Walking a nanobody through single swaps against a bacterial SLT-domain protein

The target is a transglycosylase SLT domain-containing protein from Candidatus Sungbacteria, possibly just one domain of the full protein. SLT domains are best known for cutting the glycan strands of peptidoglycan.

The site is mostly helical. Its middle is a greasy patch of Ala50, Pro51, Ala54 and Leu55, with Lys58 and Lys59 next along. A second region offers His88, Lys90, Asn91 and Lys94, and loop residues including Asp38, Ala41, Lys49 and Glu63 fill in the rest. So there is a nonpolar centre with a lot of positive charge around it.

Target sequence: MDVKEFAERTAREAGLRPDLIQNLIRCESEWKLDAKGDNGASYGILQFKAPTFALFSKKYGLEDLEIENPYHQIELASLMIRDGYIIHWKNCGKKLGLIK

The binder is a nanobody, numbered straight along the chain rather than by an antibody scheme.

Starting binder sequence: EVQLVESGGGLVQPGGSLRLSCTASGMTGDLISMGWYRQAPGNQRELAATIDSDDDSAYADSVKGRFTISRDKNTVYLQMNSLKPEDTAVYYCHLLLEGEDDGQKEYWGQGTQVTVSS

Computed backbone of the complex, before any changes:
């Protein structure tokens, strides 16, 4: 399953608009799988920071997720956004009208 | 301005212990997490341990059961037990804050050397 299709399906399964995660990925990284931002502190298609990824992976019982894997970033982000943690993508969230 | 003051590194034998500390001052915004990355020669910097504002913690697999992170207000501690030569690295304090209008902001210490050698 390609990454764009996975993002749409994962958003649907989390009760989100089908294009929400796709739009966030485009804003954060333009779909660049190994994008690095903030002096290398943010990584991947959804620009996760490693502490955030580790803490939320543990919170959801998904500690085998790898930050380098774009499917894992999509899965974790969908759970975070469903549960109100969109603030971790504040800049793009505001641009997309997801944060007031 | 945010400042991070690190201490506690050094040279120890395998099986030994060290305790790192890092105190943040001048914080503007809410704490998201504090923690420790490490970088061995020739390797990328990697997360070793982190703790959030609710005192929930997470660890790299390579240090689980040997390292314990804890926090007292603006000071984070890393208790490192059963040290191995593979733990030899520069350890960097890392601070993540929620900024008012600009999203998350992160800050780094200058690093402290930990060397585990017989």
């Amino acid at each position: 399953m390609d990454v764009k299709e996975f993002a749409e399906r994962t958003a649907r399964e989390a009760g989100l608009r089908p294009d929400l995660i796709q739009n966030l990925i485009r804003c954060e990284s333009e779909w660049k799988l190994d994008a690095k931002g903030d002096n290398g502190a943010s990584y991947g298609i959804l620009q996760f920071k490693a502490p955030t990824f580790a803490l939320f992976s543990k919170k959801y019982g998904l500690e085998d997720l790898e930050i380098e894997n774009p499917y894992h970033q999509i899965e974790l982000a969908s759970l975070m956004i469903r549960d109100g943690y969109i603030i971790h993508w504040k800049n793009c969230g505001k641009k997309l009208g997801l944060i007031k | 301005e945010v400042q991070l003051v690190e201490s506690g590194g050094g040279l120890v034998q395998p099986g030994g212990s060290l305790r790192l500390s890092c105190t943040a001052s001048g914080m503007t915004g809410d704490l998201i997490s504090m923690g420790w990355y490490r970088q061995a020669p020739g390797n990328q910097r990697e997360l070793a341990a982190t703790i959030d504002s609710d005192d929930d913690s997470a660890y790299a697999d390579s240090v689980k059961g040997r390292f314990t992170i804890s926090r007292d207000k603006n000071t984070v501690y890393l208790q490192m037990n059963s040290l191995k030569p593979e733990d030899t690295a520069v350890y960097y304090c890392h601070l993540l804050l929620e900024g008012e209008d600009d999203g998350q902001k992160e800050y780094w210490g200058q690093g402290t050397q930990v060397t585990v050698s017989s």

Every statement about binding here comes out of a model; nothing was measured at the bench.

In the starting model, the binder's Tyr37 and Leu47 (framework) and Thr50 and Ala58 (CDR2) cover the greasy patch. The backbone of Ser57 hydrogen-bonds to target Lys58, and framework Lys64 pairs with target Glu63. In CDR3, Leu96 packs on Lys49, Glu98 forms a salt bridge with Lys90, the backbones of Gly99 and Glu100 hydrogen-bond to Lys90, and Gln104 hydrogen-bonds to His88. Glu106 packs on Ala41 and Lys49 but sits close to Asp38, which has the same charge.

Each variant below is one swap made on the working design, meaning the best predicted binder up to that point.

1. In terms of binding the target, alanine 58 to aspartate in CDR2 presumably makes the binder far inferior to the working design, which stays as it was. Ala58 packs on target Ala54 and Leu55. With Asp58, the model finds no placement it can trust, so there are no new contacts to read. The likely problem is fit: aspartate is larger than alanine, and it also brings charge to a nonpolar spot.

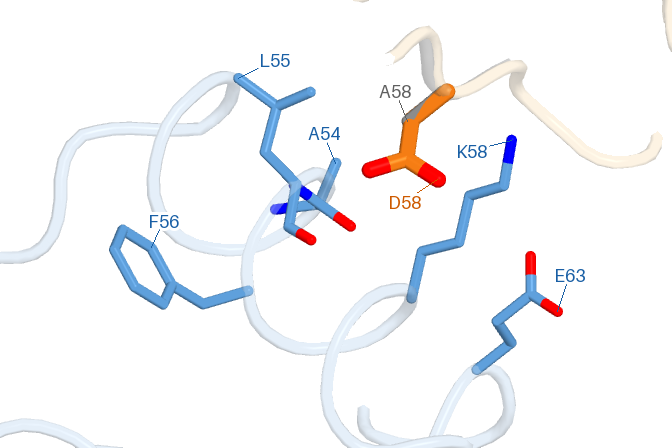
Alanine 58 to aspartate, laid onto the earlier design's pose, with target Ala54, Leu55, Phe56, Lys58 and Glu63; the old side chain is gray, the new one orange and the target's residues blue. In every panel, a dashed line is a polar contact in that particular model; the discussion ignores those that don't recur across predictions.

2. Serine 33 to isoleucine, in CDR1, yields a binder that is predicted to grip the target far less firmly than the working design, so the swap is dropped. Ser33 makes only light contact with target Pro51 and Leu55. Those are nonpolar neighbours, yet the isoleucine variant has no dependable modelled pose. Perhaps the extra bulk is the trouble, though the contacts can't confirm it.

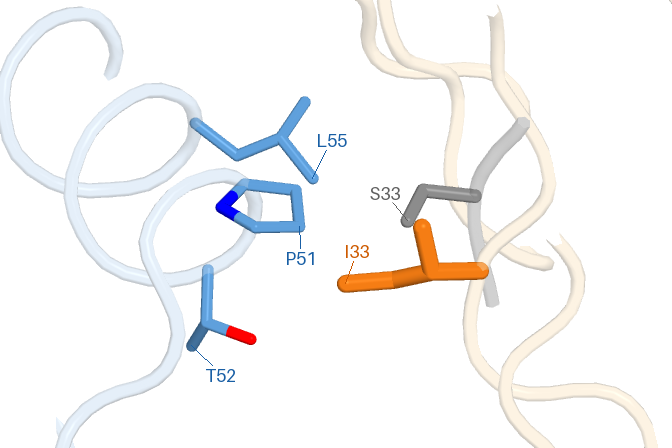
Serine 33 to isoleucine, with target Pro51, Thr52 and Leu55.

3. Computed for threonine 50 to isoleucine in CDR2: far weaker binding to the target. The working design keeps its threonine, which packs on target Pro51 and Leu55. Isoleucine is greasier and slightly larger, and might look at home there, but the model can't settle on where the variant sits. The contacts don't explain why.

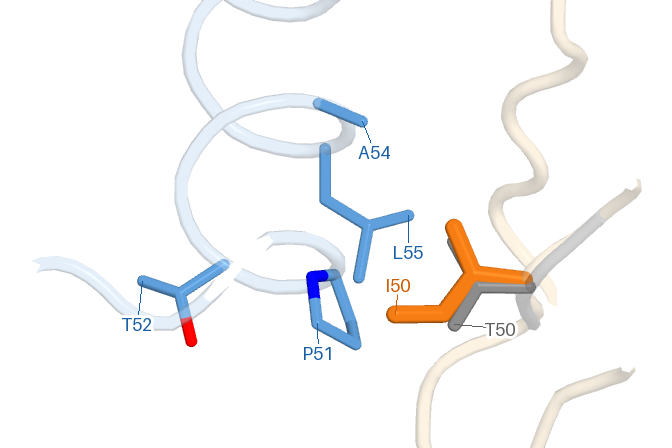
Threonine 50 to isoleucine, laid onto the earlier design's pose, with target Pro51, Thr52, Ala54 and Leu55.

4. In the alanine 58 to glutamate variant, again in CDR2, the interaction with the target is predicted to be greatly weakened, and Ala58 stays. The packing on target Ala54 and Leu55 is replaced by no pose worth reading. Glutamate is longer still than aspartate, so the result fits the idea that this position has little room for a bigger side chain.

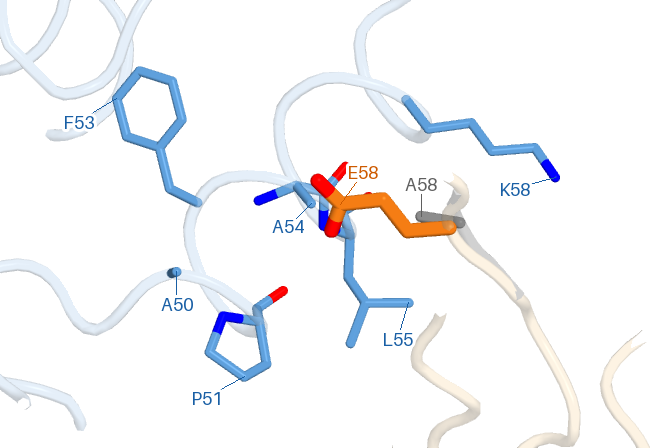
Alanine 58 to glutamate, laid onto the earlier design's pose, with target Ala50, Pro51, Phe53, Ala54, Leu55 and Lys58.

5. If you make glycine 103 to aspartate in this binder's CDR3, predicted binding to the target goes up, and the swap is carried forward. The direct contact hardly changes: both Gly103 and Asp103 only graze target Lys90. Elsewhere, binder Glu106 is no longer modelled close to the like-charged Asp38. A negative side chain near a lysine is a plausible help, but these contacts explain the gain only in part.

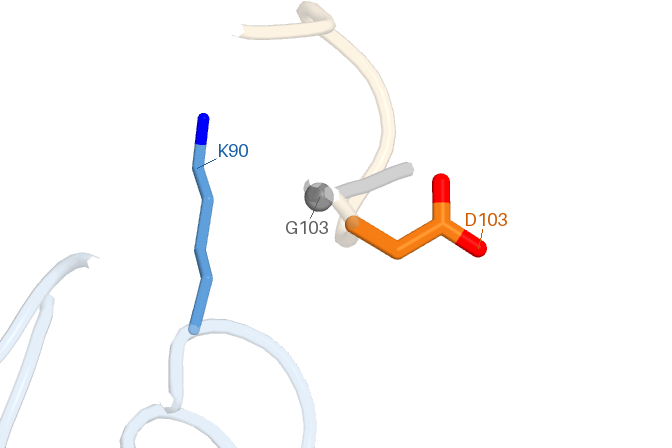
Glycine 103 to aspartate, with target Lys90.

6. In terms of binding the target, leucine 96 to phenylalanine in CDR3 presumably makes the binder far inferior to the working design, so Leu96 remains. The leucine packs on target Lys49. The phenylalanine variant gives no reliable pose, so its contacts are unknown. A bulky aromatic ring may simply fit less well here than leucine's smaller side chain.

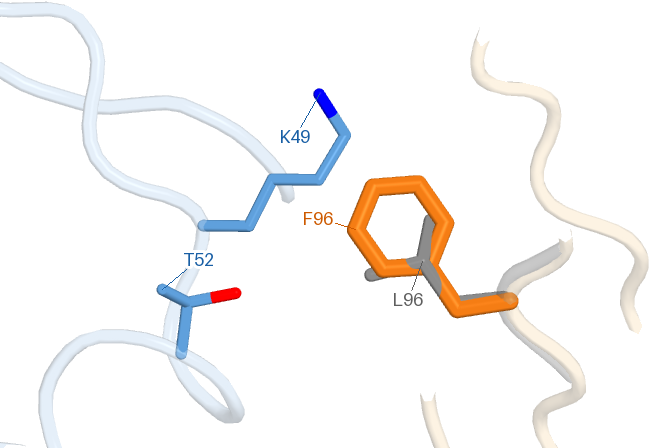
Leucine 96 to phenylalanine, laid onto the earlier design's pose, with target Lys49 and Thr52.

7. Serine 57 to tyrosine, in CDR2, yields a binder that is expected to hold the target far less firmly than the working design, and it is not kept. Ser57 works through its backbone, which hydrogen-bonds to target Lys58. Tyrosine has a backbone too, so the bond isn't ruled out in principle, but the model offers no convincing pose. The much larger side chain probably disturbs the fit.

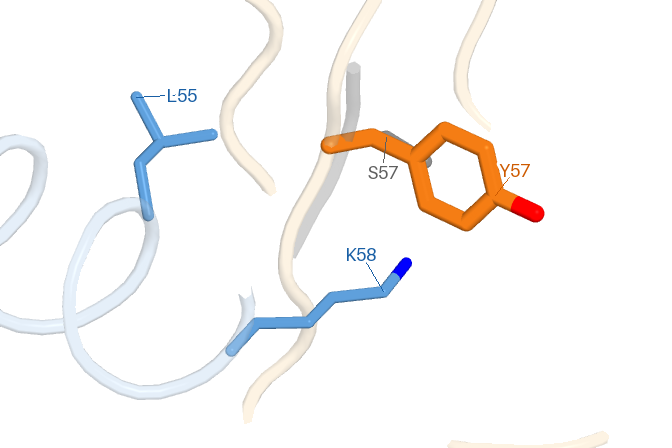
Serine 57 to tyrosine, laid onto the earlier design's pose, with target Leu55 and Lys58.

8. Computed for glycine 99 to leucine in CDR3: far weaker binding to the target, so the glycine stays. Gly99 also contributes through its backbone, with a hydrogen bond to target Lys90. Once leucine is there, the predicted pose is too uncertain to interpret. Glycine has no side chain and is unusually flexible, and losing either feature could plausibly upset the loop.

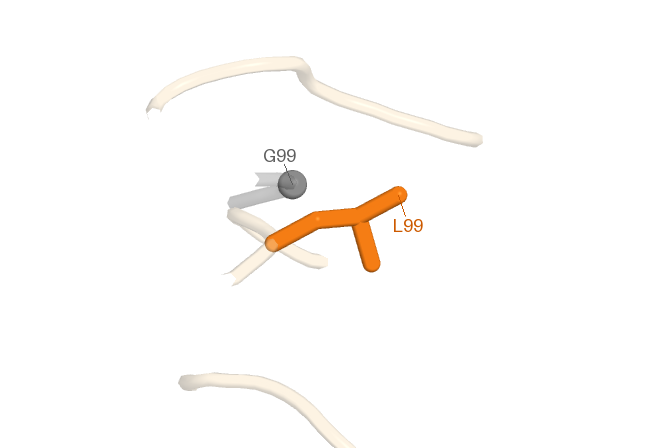
Glycine 99 to leucine, laid onto the earlier design's pose; no target residue is close enough to be drawn.

9. In the aspartate 52 to threonine variant, in CDR2, the interaction with the target is predicted to be greatly weakened, and the working design is unchanged. Asp52 has just a light contact with target Leu55 at this stage, and the variant has no pose to trust. The swap removes a negative charge from a neighbourhood that includes Lys58 and Lys59, which may matter even without a direct salt bridge in the model.

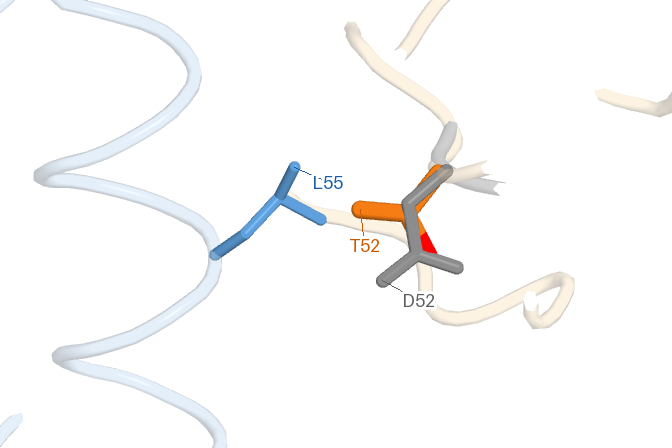
Aspartate 52 to threonine, laid onto the earlier design's pose, with target Leu55.

10. If you make aspartate 56 to proline in this binder's CDR2, predicted binding to the target goes down sharply, so the swap is left out. Asp56 only brushes target Leu55, which means little direct contact is at stake. Still, the model can't place the variant with any certainty. Proline stiffens the backbone, and that is a reasonable suspect in a binding loop.

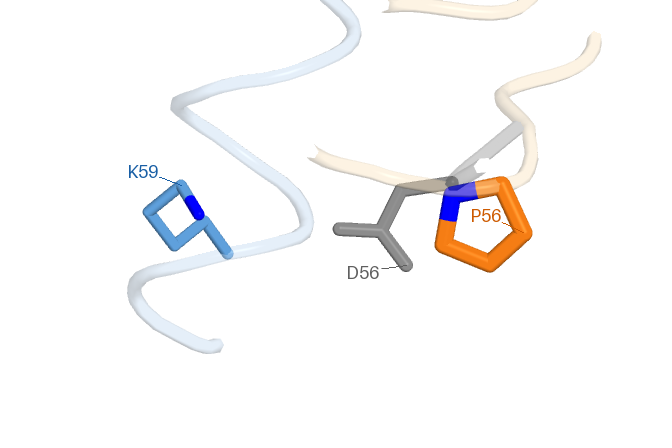
Aspartate 56 to proline, laid onto the earlier design's pose, with target Lys59.

11. In terms of binding the target, alanine 58 to phenylalanine in CDR2 presumably makes the binder far inferior to the working design, which keeps its alanine. This time there are contacts to compare: Phe58 still packs on target Ala54 but no longer on Leu55. Phenylalanine is nonpolar, so charge can't be the fault here. Size is the likelier one, and it fits the aspartate and glutamate variants too.

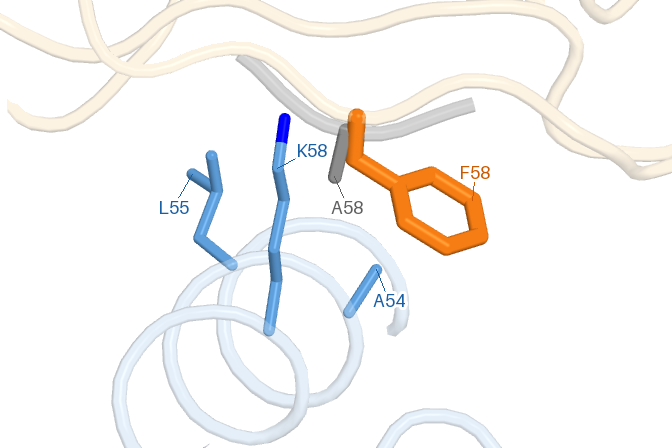
Alanine 58 to phenylalanine, with target Ala54, Leu55 and Lys58.

12. Aspartate 52 to isoleucine, in CDR2, yields a binder that is predicted to grip the target far less firmly than the working design, so Asp52 stays. Its light touch on target Leu55 might suggest that a greasy side chain would do better, but the variant ends up without a credible pose. As with threonine, the negative charge is gone, and that may be the common cause.

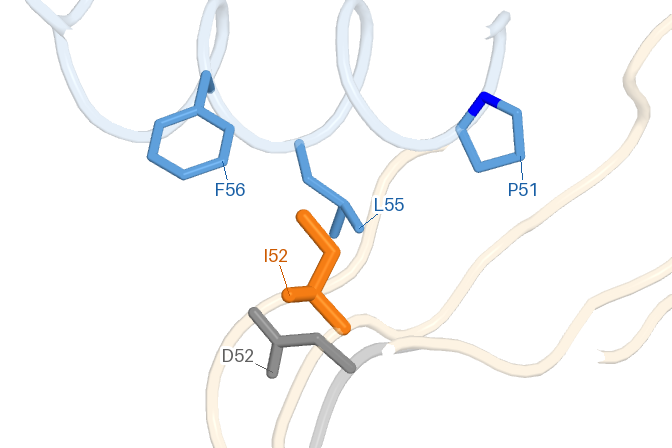
Aspartate 52 to isoleucine, laid onto the earlier design's pose, with target Pro51, Leu55 and Phe56.

13. Computed for glutamate 100 to tyrosine in CDR3: about the same binding to the target. The swap isn't carried forward. In the current working design, Glu100 lightly touches target Lys90 and Lys94, while Tyr100 has no steady contact. Meanwhile, binder Asp103 picks up a hydrogen bond to target Asn91. That gain may offset the lost touch.

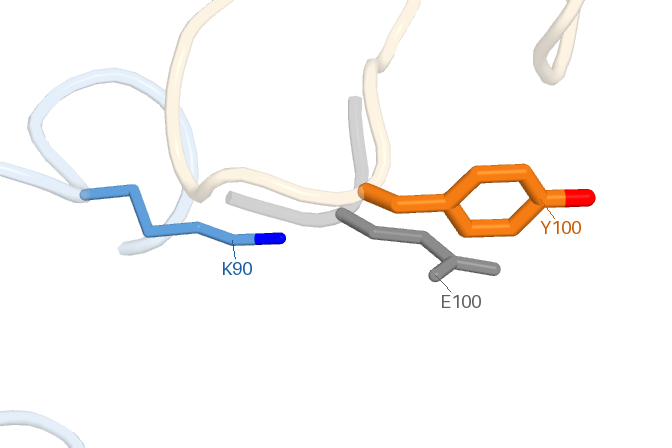
Glutamate 100 to tyrosine, with target Lys90.

14. In the glutamate 98 to aspartate variant, in CDR3, the interaction with the target is predicted to be strengthened, and Asp98 joins the working design. By this stage, Glu98 is modelled as only skimming target Ile87 and Lys90, without the salt bridge seen at the start. Asp98 forms one with Lys90. The charge is the same and the side chain shorter, which apparently suits this spot better.

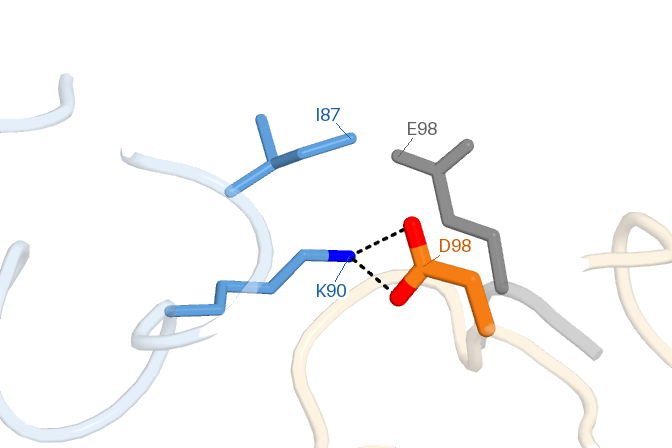
Glutamate 98 to aspartate, with target Ile87 and Lys90.

15. If you make aspartate 56 to phenylalanine in this binder's CDR2, predicted binding to the target goes up, and Phe56 is carried forward. Asp56 merely grazed target Leu55, whereas Phe56 packs on Leu55, Lys58 and Lys59. Its neighbour Asp52 also gains a salt bridge with Lys59. The broad nonpolar ring probably covers leucine and the carbon-rich stretches of the lysines well.

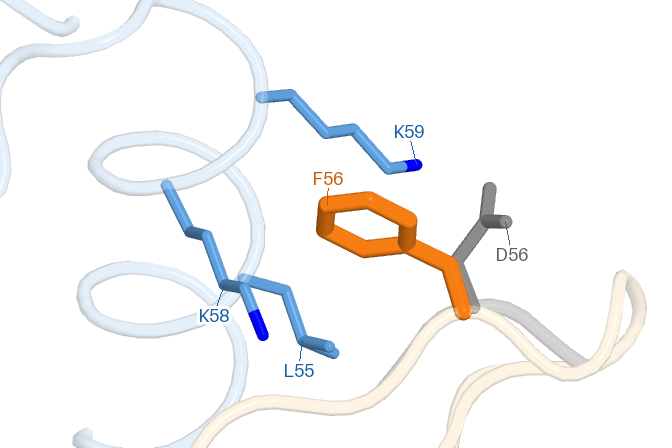
Aspartate 56 to phenylalanine, with target Leu55, Lys58 and Lys59.

16. In terms of binding the target, glutamate 106 to serine in CDR3 presumably makes the binder superior to the working design, so Ser106 is kept. Packing on target Ala41 and Lys49 is given up for a hydrogen bond to Asp38. Elsewhere in the loop, Asp101 gains a salt bridge with Lys94 and Asp102 a hydrogen bond to Asn91. A small, neutral, polar side chain is likely easier to accommodate beside Asp38 than another acid.

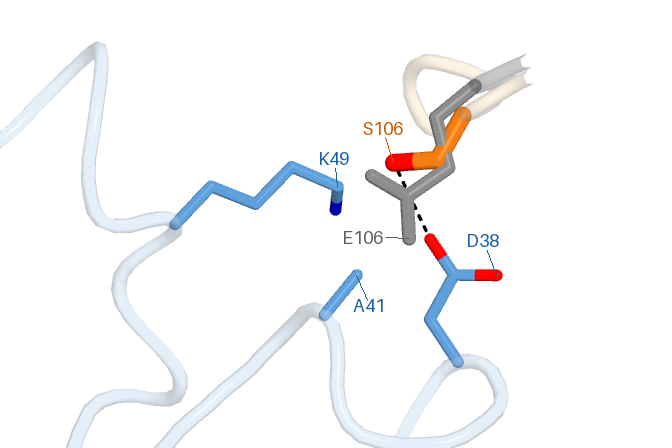
Glutamate 106 to serine, with target Asp38, Ala41 and Lys49.

17. Leucine 96 to tyrosine, in CDR3, yields a binder that is predicted to grip the target less firmly than the working design, so Leu96 stays. Tyr96 still packs on target Lys49, but the rest of the loop changes. Gln104 gains packing on Lys90 and a hydrogen bond to the backbone of Ile87. In exchange, the Glu100 backbone bond to Lys90, the Asp101 salt bridge with Lys94 and the Asp102 hydrogen bond to Asn91 all disappear. The larger aromatic side chain may be what shifts the loop.

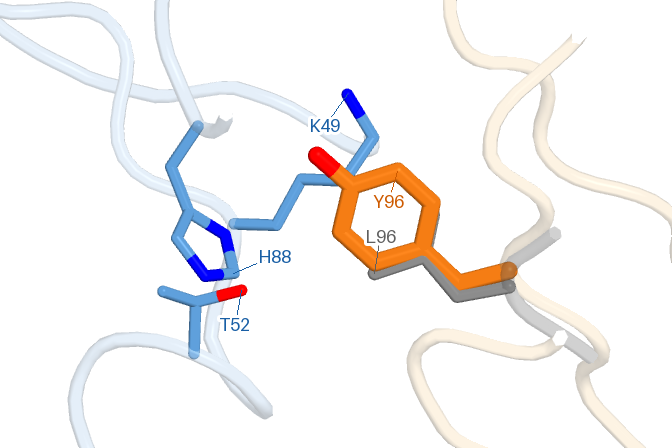
Leucine 96 to tyrosine, with target Lys49, Thr52 and His88.

18. Computed for serine 106 to arginine in CDR3: far weaker binding to the target, and the serine remains. Opposite charge might seem ideal beside target Asp38, yet Arg106 packs on Ala41 and the hydrogen bond to Asp38 is gone. Asp103 also loses its hydrogen bond to Asn91. Arginine's size is a likely obstacle, and its charge may be unwelcome near Lys49.

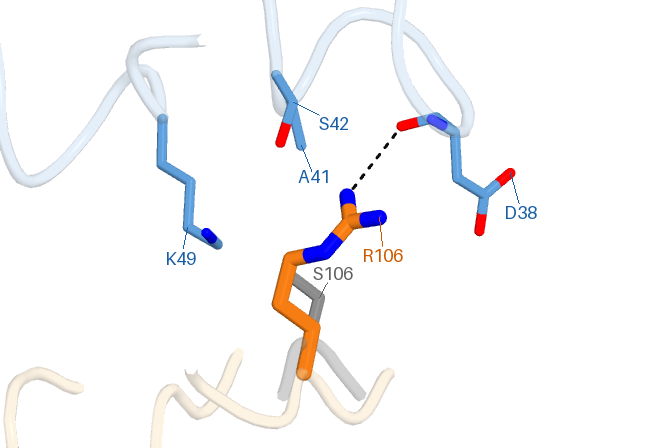
Serine 106 to arginine, with target Asp38, Ala41, Ser42 and Lys49.

The best predicted binder is therefore the starting nanobody with four swaps: glycine 103 to aspartate, glutamate 98 to aspartate, aspartate 56 to phenylalanine and glutamate 106 to serine. It is predicted to bind far better than the start, with a confidently modelled interface.

Final binder sequence: EVQLVESGGGLVQPGGSLRLSCTASGMTGDLISMGWYRQAPGNQRELAATIDSDDFSAYADSVKGRFTISRDKNTVYLQMNSLKPEDTAVYYCHLLLDGEDDDQKSYWGQGTQVTVSS

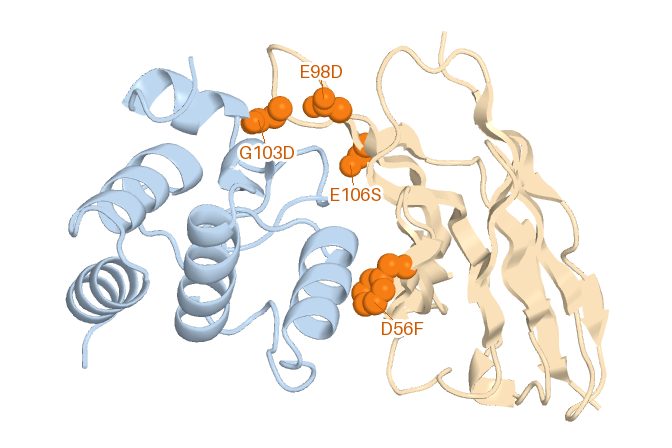
The whole final complex, with the target pale blue, the binder pale orange, and the side chains that differ from the start shown as orange spheres.

So what does this target want from a binder? The predictions favor a snug nonpolar centre with acids around it.

At the centre, Tyr37, Leu47, Thr50 and Ala58 cover Ala50, Pro51, Ala54 and Leu55. Keep position 58 small: aspartate, glutamate and phenylalanine all do far worse there in the model. Threonine is favored over isoleucine at 50, the only alternative tried. Position 56 favors a broad aromatic over aspartate, while proline does badly.

Around the lysines, the predictions favor acids placed with care. Asp52 ends up paired with Lys59, and both uncharged replacements fare far worse. Asp98 pairs with Lys90 and is favored over the longer glutamate. Asp101 pairs with Lys94, and Asp102 hydrogen-bonds to Asn91, though neither was varied. Asp103 hydrogen-bonds to Asn91 in the final model, but that contact was absent when the swap was first made, so its early benefit remains partly unexplained. Position 100 looks tolerant, at least of tyrosine.

At 106, next to Asp38, go small, neutral and polar: serine is favored over both glutamate and arginine. At 96, leucine on Lys49 is favored over either aromatic tried. Be wary of bulk at Ser57 and Gly99, whose backbones make the contacts; the final model keeps the bond from Ser57 but not the one from Gly99. Tyr37, Leu47, Lys64 and Gln104 also touch the target but were never varied, so their importance is inferred from contacts alone.